# Designing a minibinder against bacterial archease

Target, bacterial protein archease: MDYELLDHTADACIRVYGKSIDELFENAACAMMELITDREKINPSQEIEIEVHGENIEELLVHWLQEILFLHEVKKMVFKDFRLNLISETHAKGKAIGEKIDIDKHELSFDIKAVTYHNLKIEPINDKLKVDIVFDV

Starting minibinder: SERERKRELKERLRELLKRFKPYAKSNSAFAHQYDLVTRYIEASDDEVTADQLEDLARRIEKQLKILESQ

Predicted starting complex, target first:
Amino acid sequence: MDYELLDHTADACIRVYGKSIDELFENAACAMMELITDREKINPSQEIEIEVHGENIEELLVHWLQEILFLHEVKKMVFKDFRLNLISETHAKGKAIGEKIDIDKHELSFDIKAVTYHNLKIEPINDKLKVDIVFDV
Amino acid sequence: SERERKRELKERLRELLKRFKPYAKSNSAFAHQYDLVTRYIEASDDEVTADQLEDLARRIEKQLKILESQ
């Protein structure tokens, strides 16, 4: 697990690391899903393709996570794994791999209402990238 | 009722989107948010909850208060 919870009142705040933008986005999506449910209980039986655009890399990250959250809430899915292919700083394609929510199997322990832009900045740290993400809960 | 509450919240969201549209035309993050809210409005009644729609409405209204005060 490449993230850590930060102390924040009324919100959830995580710090995510990755060796590349692709890995950072994948790890961010995994971390968001881990807040929602136990990923070990998810069968990666279905793939959903995701394509996102933004004006910069931080906006692209928000749109990536927002699309995953939309699929979770509206299509009633949970995801075990994610793949991201960065086309440019303003364009990415990816996949979310998981299954439909099964209430006998998946315990949804955390309700994420939104992904925010609060203090959102992707920064280098040593030989990898770091980002702090604040979710509205 | 939950069904009636959802109907009212979707109508509120449509009104909020009318106010939001000028900002969405000139900013890609706002355009994306406009699209996302539209997708929640267009989702079937069994795909969304009233609480989800209410949270969305509060977030858009809060953002509009900031934008309209500039």
């Amino acid at each position: 697990m490449d993230y850590e919870l930060l102390d924040h009142t009324a919100d959830a705040c995580i710090r995510v690391y990755g060796k590349s933008i692709d890995e950072l986005f994948e790890n961010a999506a995994c971390a968001m899903m881990e807040l929602i449910t136990d990923r070990e209980k998810i069968n990666p039986s279905q793939e959903i393709e995701i394509e996102v655009h933004g004006e910069n890399i931080e906006e692209l990250l928000v749109h990536w996570l927002q699309e995953i959250l939309f699929l979770h809430e509206v299509k009633k899915m949970v995801f075990k794994d994610f793949r991201l292919n960065l086309i440019s700083e303003t364009h990415a394609k990816g996949k979310a791999i998981g299954e439909k929510i099964d209430i006998d199997k998946h315990e949804l322990s955390f309700d994420i209402k939104a992904v925010t832009y609060h203090n959102l900045k992707i920064e280098p740290i040593n030989d990898k990238l770091k980002v702090d993400i604040v979710f509205d809960v | 009722s939950e069904r009636e509450r959802k109907r009212e919240l979707k109508e509120r969201l449509r009104e909020l989107l009318k106010r939001f549209k000028p900002y969405a035309k000139s900013n890609s993050a706002f355009a994306h948010q406009y699209d996302l809210v539209t997708r929640y409005i267009e989702a079937s009644d069994d795909e969304v909850t009233a609480d989800q729609l209410e949270d969305l409405a509060r977030r858009i209204e809060k953002q509009l208060k900031i934008l309209e005060s500039q």

All structures and binding effects described here are computational predictions that would need checking by experiment.

## Arg39→Asn and Val48→Thr

Problem: Binder Arg39 forms a salt bridge with target Glu67 and rests on Phe70, while binder Val48 grazes target Val74 and Lys76. What do these two polar replacements do?

Solution: Computed binding drops sharply, and no reliable complex emerges. Short, neutral asparagine cannot replace the salt bridge, though either mutation could be responsible.

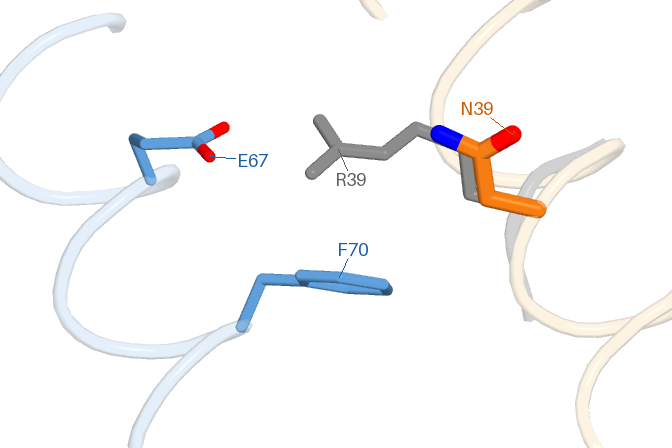
Binder Arg39→Asn overlaid on the earlier pose near target Glu67 and Phe70, with the old side chain gray, the new one orange and target residues blue. These views use one predicted model apiece and draw its polar contacts as dashes; the text follows the consensus of the predictions, so the two can differ.

## His32→Tyr

Problem: Binder His32, in helix 2, lies against target His63 and hydrogen-bonds to Gln66. How does tyrosine compare?

Solution: The mutation is predicted to improve binding greatly, and this mutant becomes the running best. Tyr32 contacts target His63 and Gln66 and hydrogen-bonds to both the backbone and side chain of Glu67. Its longer reach probably makes those bonds possible.

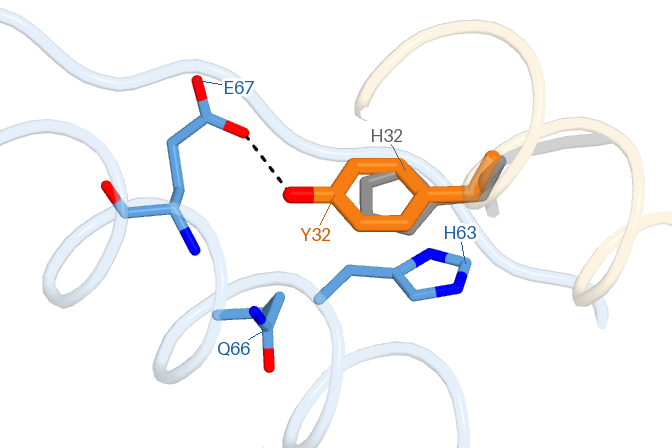
Binder His32→Tyr beside target His63, Gln66 and Glu67.

## Tyr40→Asp and Arg59→Lys

Problem: Binder Tyr40 covers target Phe70 and Val74 and hydrogen-bonds to Glu73. Binder Arg59, in helix 3, touches target Ala114. What follows from changing both?

Solution: Computed binding falls steeply, with no dependable pose. Aspartate would remove a nonpolar surface and put negative charge near target Glu73, but its effect cannot be separated from the lysine's.

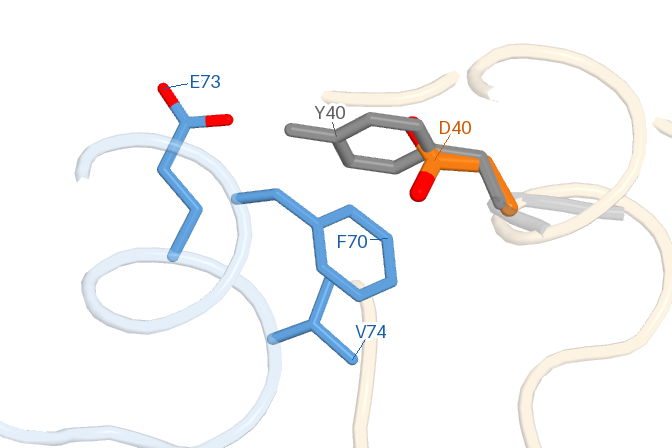
Binder Tyr40→Asp overlaid on the earlier pose near target Phe70, Glu73 and Val74.

## Tyr32→Phe

Problem: Binder Tyr32 contacts target His63 and Gln66 and bonds to Glu67. Does its hydroxyl matter?

Solution: Removing it is predicted to impair binding severely. Phe32 keeps the ring contacts but loses both hydrogen bonds to target Glu67, suggesting that these account for much of tyrosine's advantage.

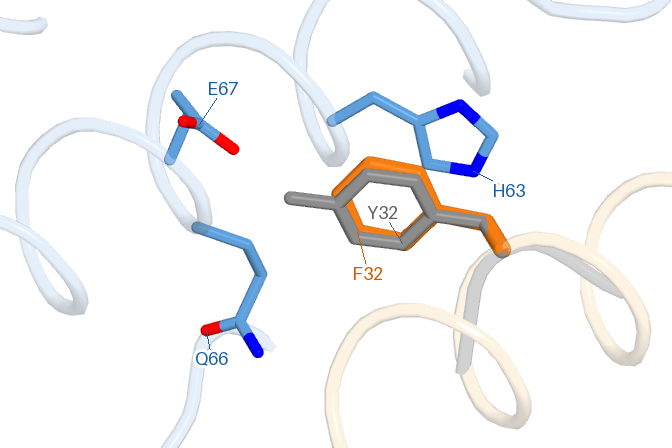
Binder Tyr32→Phe beside target His63, Gln66 and Glu67.

## Ala29→Met and Tyr40→Lys

Problem: Binder Ala29 touches target Tyr117 and hydrogen-bonds through its backbone to Glu59. Binder Tyr40 meets target Phe70, Glu73 and Val74. How do two long, flexible side chains fare?

Solution: Computed binding goes far down, and the model cannot place the binder with confidence. Lysine could complement target Glu73 but lacks a ring to cover Phe70 and Val74. Methionine's share is unknown.

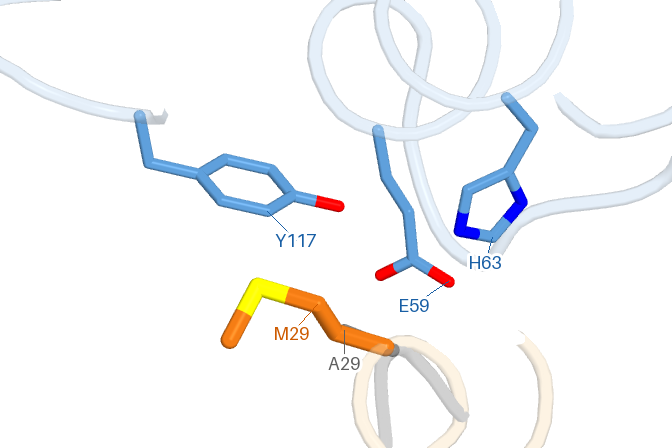
Binder Ala29→Met overlaid on the earlier pose near target Glu59, His63 and Tyr117.

## Ala43→Tyr

Problem: Binder Ala43, in a loop, only brushes target Val74. What happens with a large ring here?

Solution: The ring is predicted to impair binding. Tyr43 reaches target Phe70 and Val74, but binder Glu47 loses its salt bridge to target Lys75. The extra packing apparently does not repay that loss.

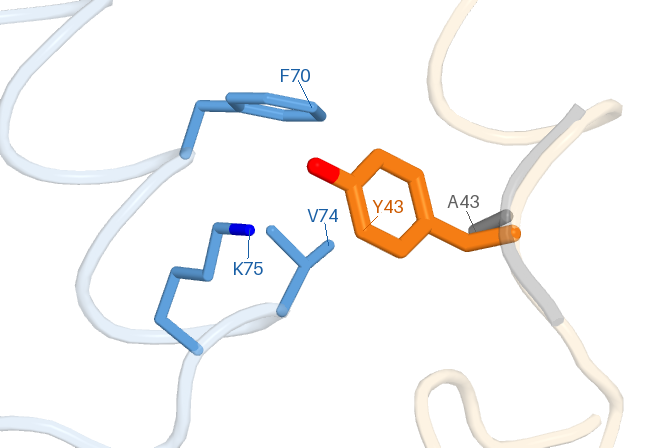
Binder Ala43→Tyr beside target Phe70, Val74 and Lys75.

## Ser26→Asn and Tyr32→His

Problem: Binder Ser26, in helix 1, makes no lasting target contact, whereas binder Tyr32 engages target His63, Gln66 and Glu67. What does asparagine do alongside the original histidine?

Solution: Computed binding goes down. Asn26 also makes no lasting contact, and His32 bonds to target Gln66 instead of Glu67. The earlier histidine–tyrosine comparison points to position 32 as the likely cause.

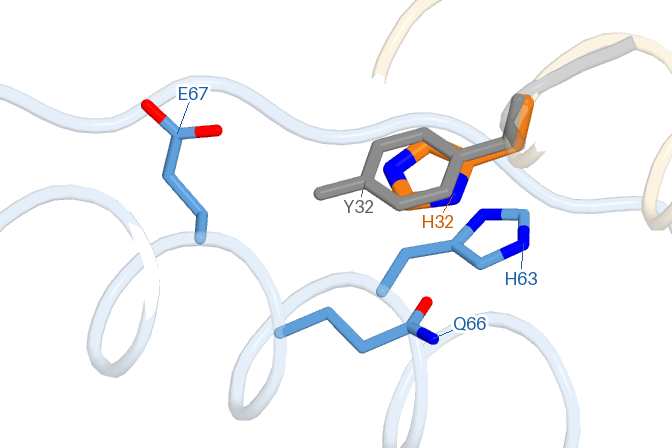
Binder Tyr32→His beside target His63, Gln66 and Glu67.

## Arg39→Tyr

Problem: Binder Arg39 pairs with target Glu67 and leans on Phe70. How does an aromatic side chain serve here?

Solution: It is predicted to impair binding heavily, leaving no trustworthy pose. Like asparagine, tyrosine is neutral, so the positive charge facing target Glu67 may be what is missing.

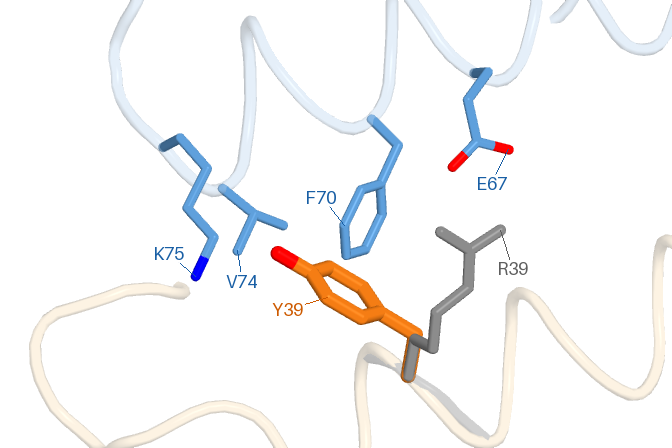
Binder Arg39→Tyr overlaid on the earlier pose near target Glu67, Phe70, Val74 and Lys75.

## Leu36→Trp and Ala43→Ile

Problem: Binder Leu36 sits against target Phe70, and binder Ala43 skims target Val74. What comes of enlarging both?

Solution: A large fall in computed binding follows, and the placement becomes uncertain. Crowding around target Phe70 and Val74 is plausible, but neither mutation is tested alone.

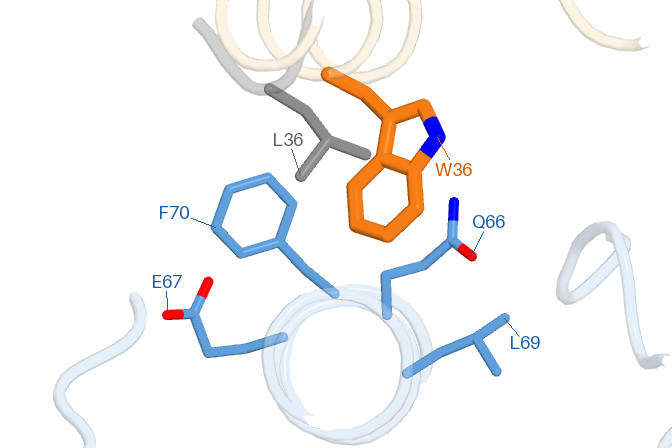
Binder Leu36→Trp beside target Gln66, Glu67, Leu69 and Phe70.

## Ser28→Asn

Problem: Binder Ser28, in helix 2, touches target Glu55 and hydrogen-bonds to both Glu55 and Glu59. What changes with an amide?

Solution: Computed binding declines. The pose shifts: Asn28 meets target His53, and binder Ala29 and Phe30 move against target Glu55. Losses include the Ser28 hydrogen bonds, the binder Ala29 bond to target Glu59 and the binder Glu47 salt bridge to target Lys75. A small hydroxyl seems to suit the two glutamates better.

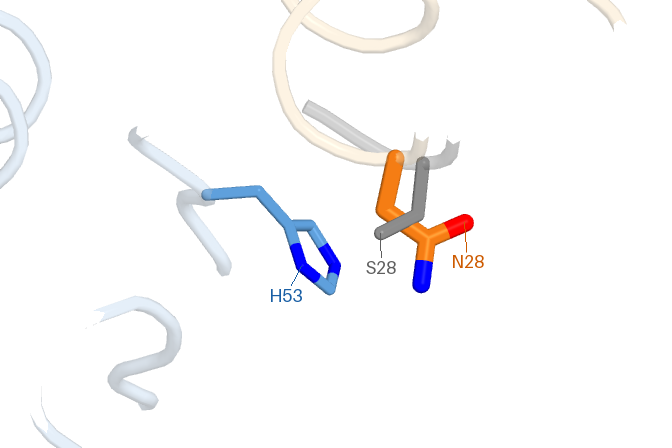
Binder Ser28→Asn near target His53, with the old binder overlaid on the new pose.

## Tyr32→Arg

Problem: Binder Tyr32 lies on target His63 and Gln66 and hydrogen-bonds to Glu67. What if a positive charge faces that glutamate?

Solution: Arginine is predicted to impair binding greatly, and no convincing complex forms. Charge alone probably cannot replace a rigid ring holding a hydroxyl in position.

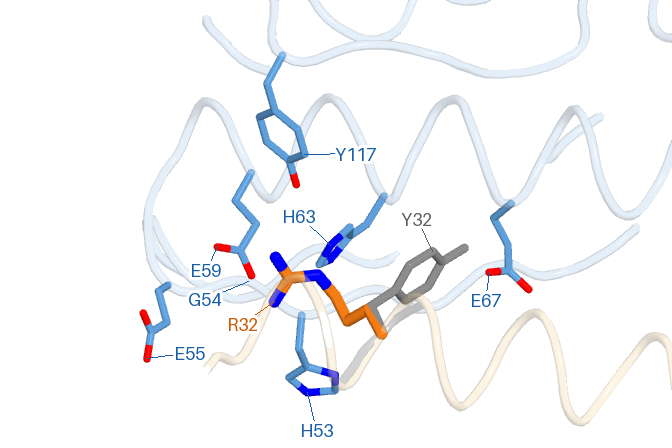
Binder Tyr32→Arg overlaid on the earlier pose near target residues including Glu59, His63, Glu67 and Tyr117.

## Ala29→Thr and Glu47→Ile

Problem: Binder Ala29 contacts target Glu59 and Tyr117. In the loop, binder Glu47 touches target Val74, pairs with Lys75 and bonds through its backbone to Lys76. How do branched side chains fare?

Solution: Computed binding plunges, without a reliable pose. Isoleucine cannot form the salt bridge, and threonine tends to disfavor helices, so both could contribute.

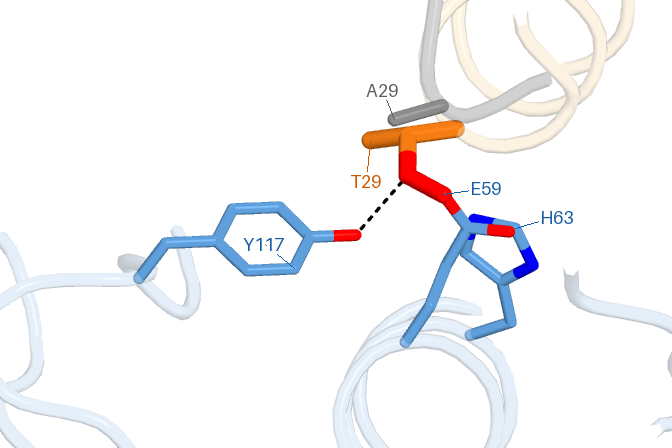
Binder Ala29→Thr beside target Glu59, His63 and Tyr117.

## Leu36→Arg

Problem: Binder Leu36 contacts target Phe70, near acidic Glu73. What does arginine do here?

Solution: The mutation is predicted to impair binding drastically, and the binder's position is unresolved. A long, charged side chain probably fits this spot less well than compact, nonpolar leucine.

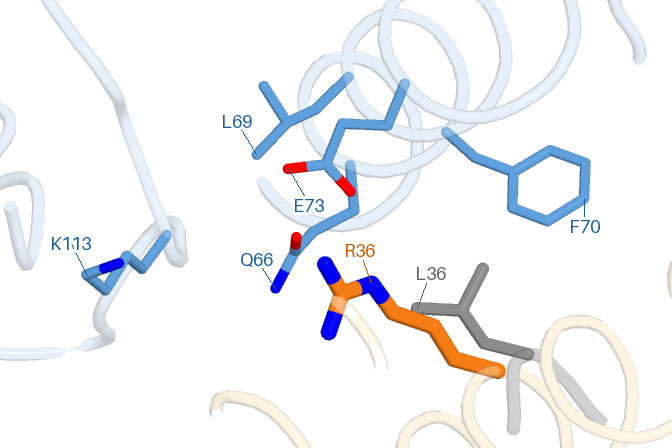
Binder Leu36→Arg beside target Gln66, Leu69, Phe70, Glu73 and Lys113.

## Tyr40→Val and Glu47→Trp

Problem: Binder Tyr40 and Glu47 both touch target Val74, and interact with target Glu73 and Lys75, respectively. What if both become more hydrophobic?

Solution: Computed binding goes down sharply, with no credible pose. Valine cannot supply the hydrogen bond, nor tryptophan the salt bridge, though their separate costs are unknown.

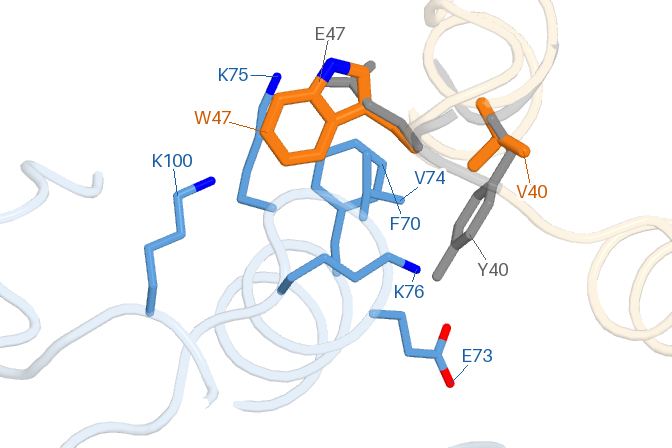
Binder Tyr40→Val and Glu47→Trp overlaid on the earlier pose near target Phe70, Glu73, Val74, Lys75 and Lys76.

## Ala29→Arg and Tyr32→Phe

Problem: Binder Ala29 contacts target Glu59 and Tyr117, while binder Tyr32 bonds to target Glu67. What is the net effect of adding a charge and removing a hydroxyl?

Solution: Together they are predicted to impair binding markedly. Arg29 lies against target Glu59 and Tyr117 without the backbone bond, and binder Arg59 gains contact with target Lys113. Phe32 again loses the bonds to target Glu67. Since that mutation is costly alone, arginine's own effect remains unclear.

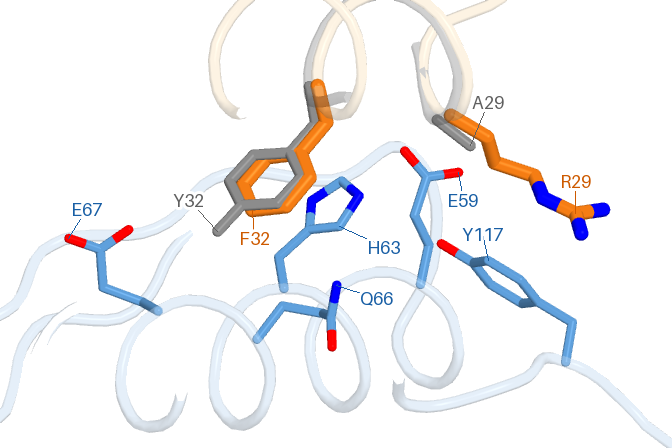
Binder Ala29→Arg and Tyr32→Phe beside target Glu59, His63, Gln66, Glu67 and Tyr117.

## Ala29→Lys and Gln52→Lys

Problem: Binder Ala29 contacts target Glu59 and Tyr117, and binder Gln52, in helix 3, just reaches target Glu73. What do two lysines bring?

Solution: Computed binding goes up, making this mutant the running best. Lys29 keeps the backbone bond and lies along target Glu59 and Tyr117. Lys52 forms a salt bridge with target Glu73 and hydrogen-bonds to the Lys113 backbone, while binder Asp55 loses its salt bridge to target Lys113. Positive charge near the glutamates plausibly helps, but neither lysine can be credited alone.

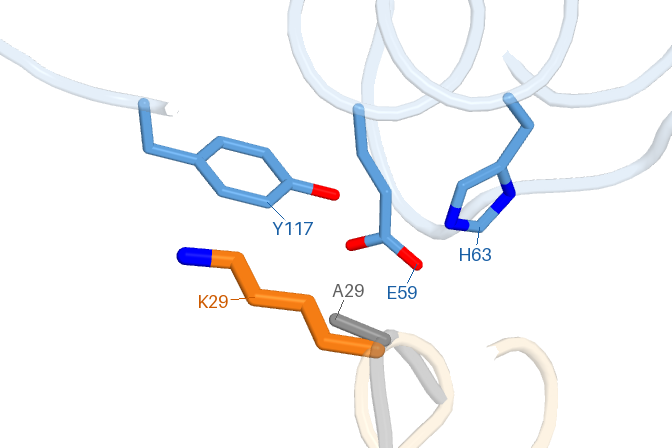
Binder Ala29→Lys beside target Glu59, His63 and Tyr117.

## Leu36→Tyr

Problem: Binder Leu36 still rests on target Phe70. How does the lysine-bearing design respond to tyrosine here?

Solution: Computed binding suffers a large drop. Tyr36 contacts target Gln66 and Phe70 and bonds to the Gln66 backbone, and binder Tyr40 and Thr49 gain contacts with target Glu73. However, binder Lys29 and Tyr32 lose their hydrogen bonds to target Glu59 and Glu67. The bulkier ring probably nudges helix 2 away from those partners.

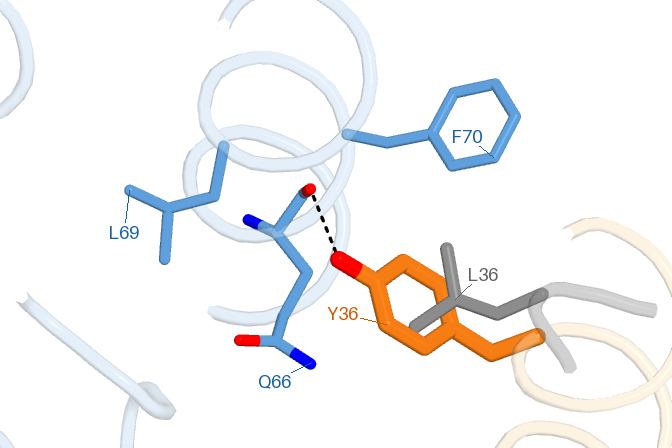
Binder Leu36→Tyr beside target Gln66, Leu69 and Phe70.

## Tyr32→Phe and Tyr40→Trp

Problem: Binder Tyr32 and Tyr40 combine ring packing with hydrogen bonds to target Glu67 and Glu73, respectively. How do other aromatics compare?

Solution: This pair is predicted to impair binding severely, and no well-defined complex results. Phe32 is already costly alone, so the mutant says little about Trp40.

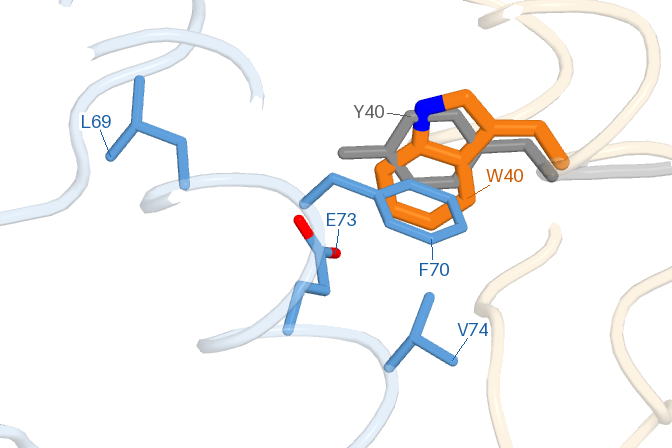
Binder Tyr40→Trp beside target Leu69, Phe70, Glu73 and Val74.

## The final design

The best design overall carries His32→Tyr, Ala29→Lys and Gln52→Lys. Its computed binding is far above that of the start, and its interface is predicted with confidence.

Final sequence: SERERKRELKERLRELLKRFKPYAKSNSKFAYQYDLVTRYIEASDDEVTADKLEDLARRIEKQLKILESQ

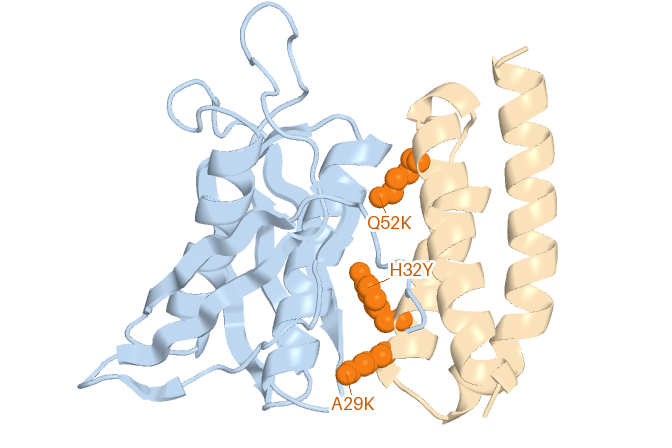
The whole final complex, with the target pale blue, the binder pale orange and side chains that differ from the start shown as orange spheres.

## What this target wants from a binder

The predictions favor binder helix 2 lying along the target helix from Glu59 to Lys75. The clearest preference is tyrosine at binder position 32, with its ring on target His63 and Gln66 and its hydroxyl available to Glu67. Single mutations also favor small, polar Ser28 by target Glu55 and Glu59, compact Leu36 on target Phe70, positive Arg39 opposite target Glu67, and small Ala43 by target Val74.

Evidence from paired mutations is less direct. It favors keeping binder Tyr40 across target Phe70, Glu73 and Val74, and acidic binder Glu47 opposite target Lys75. It also supports binder Lys29 and Lys52 together, near target Glu59 and Glu73. Binder Arg59 pairs with target Asp136 in the final model, but is never tested alone.

The predictions advise against removing the hydroxyl at binder position 32 or the charge at 39, and against adding bulk at 28, 36 or 43. New contacts are unlikely to help when they displace the existing hydrogen bonds and salt bridges.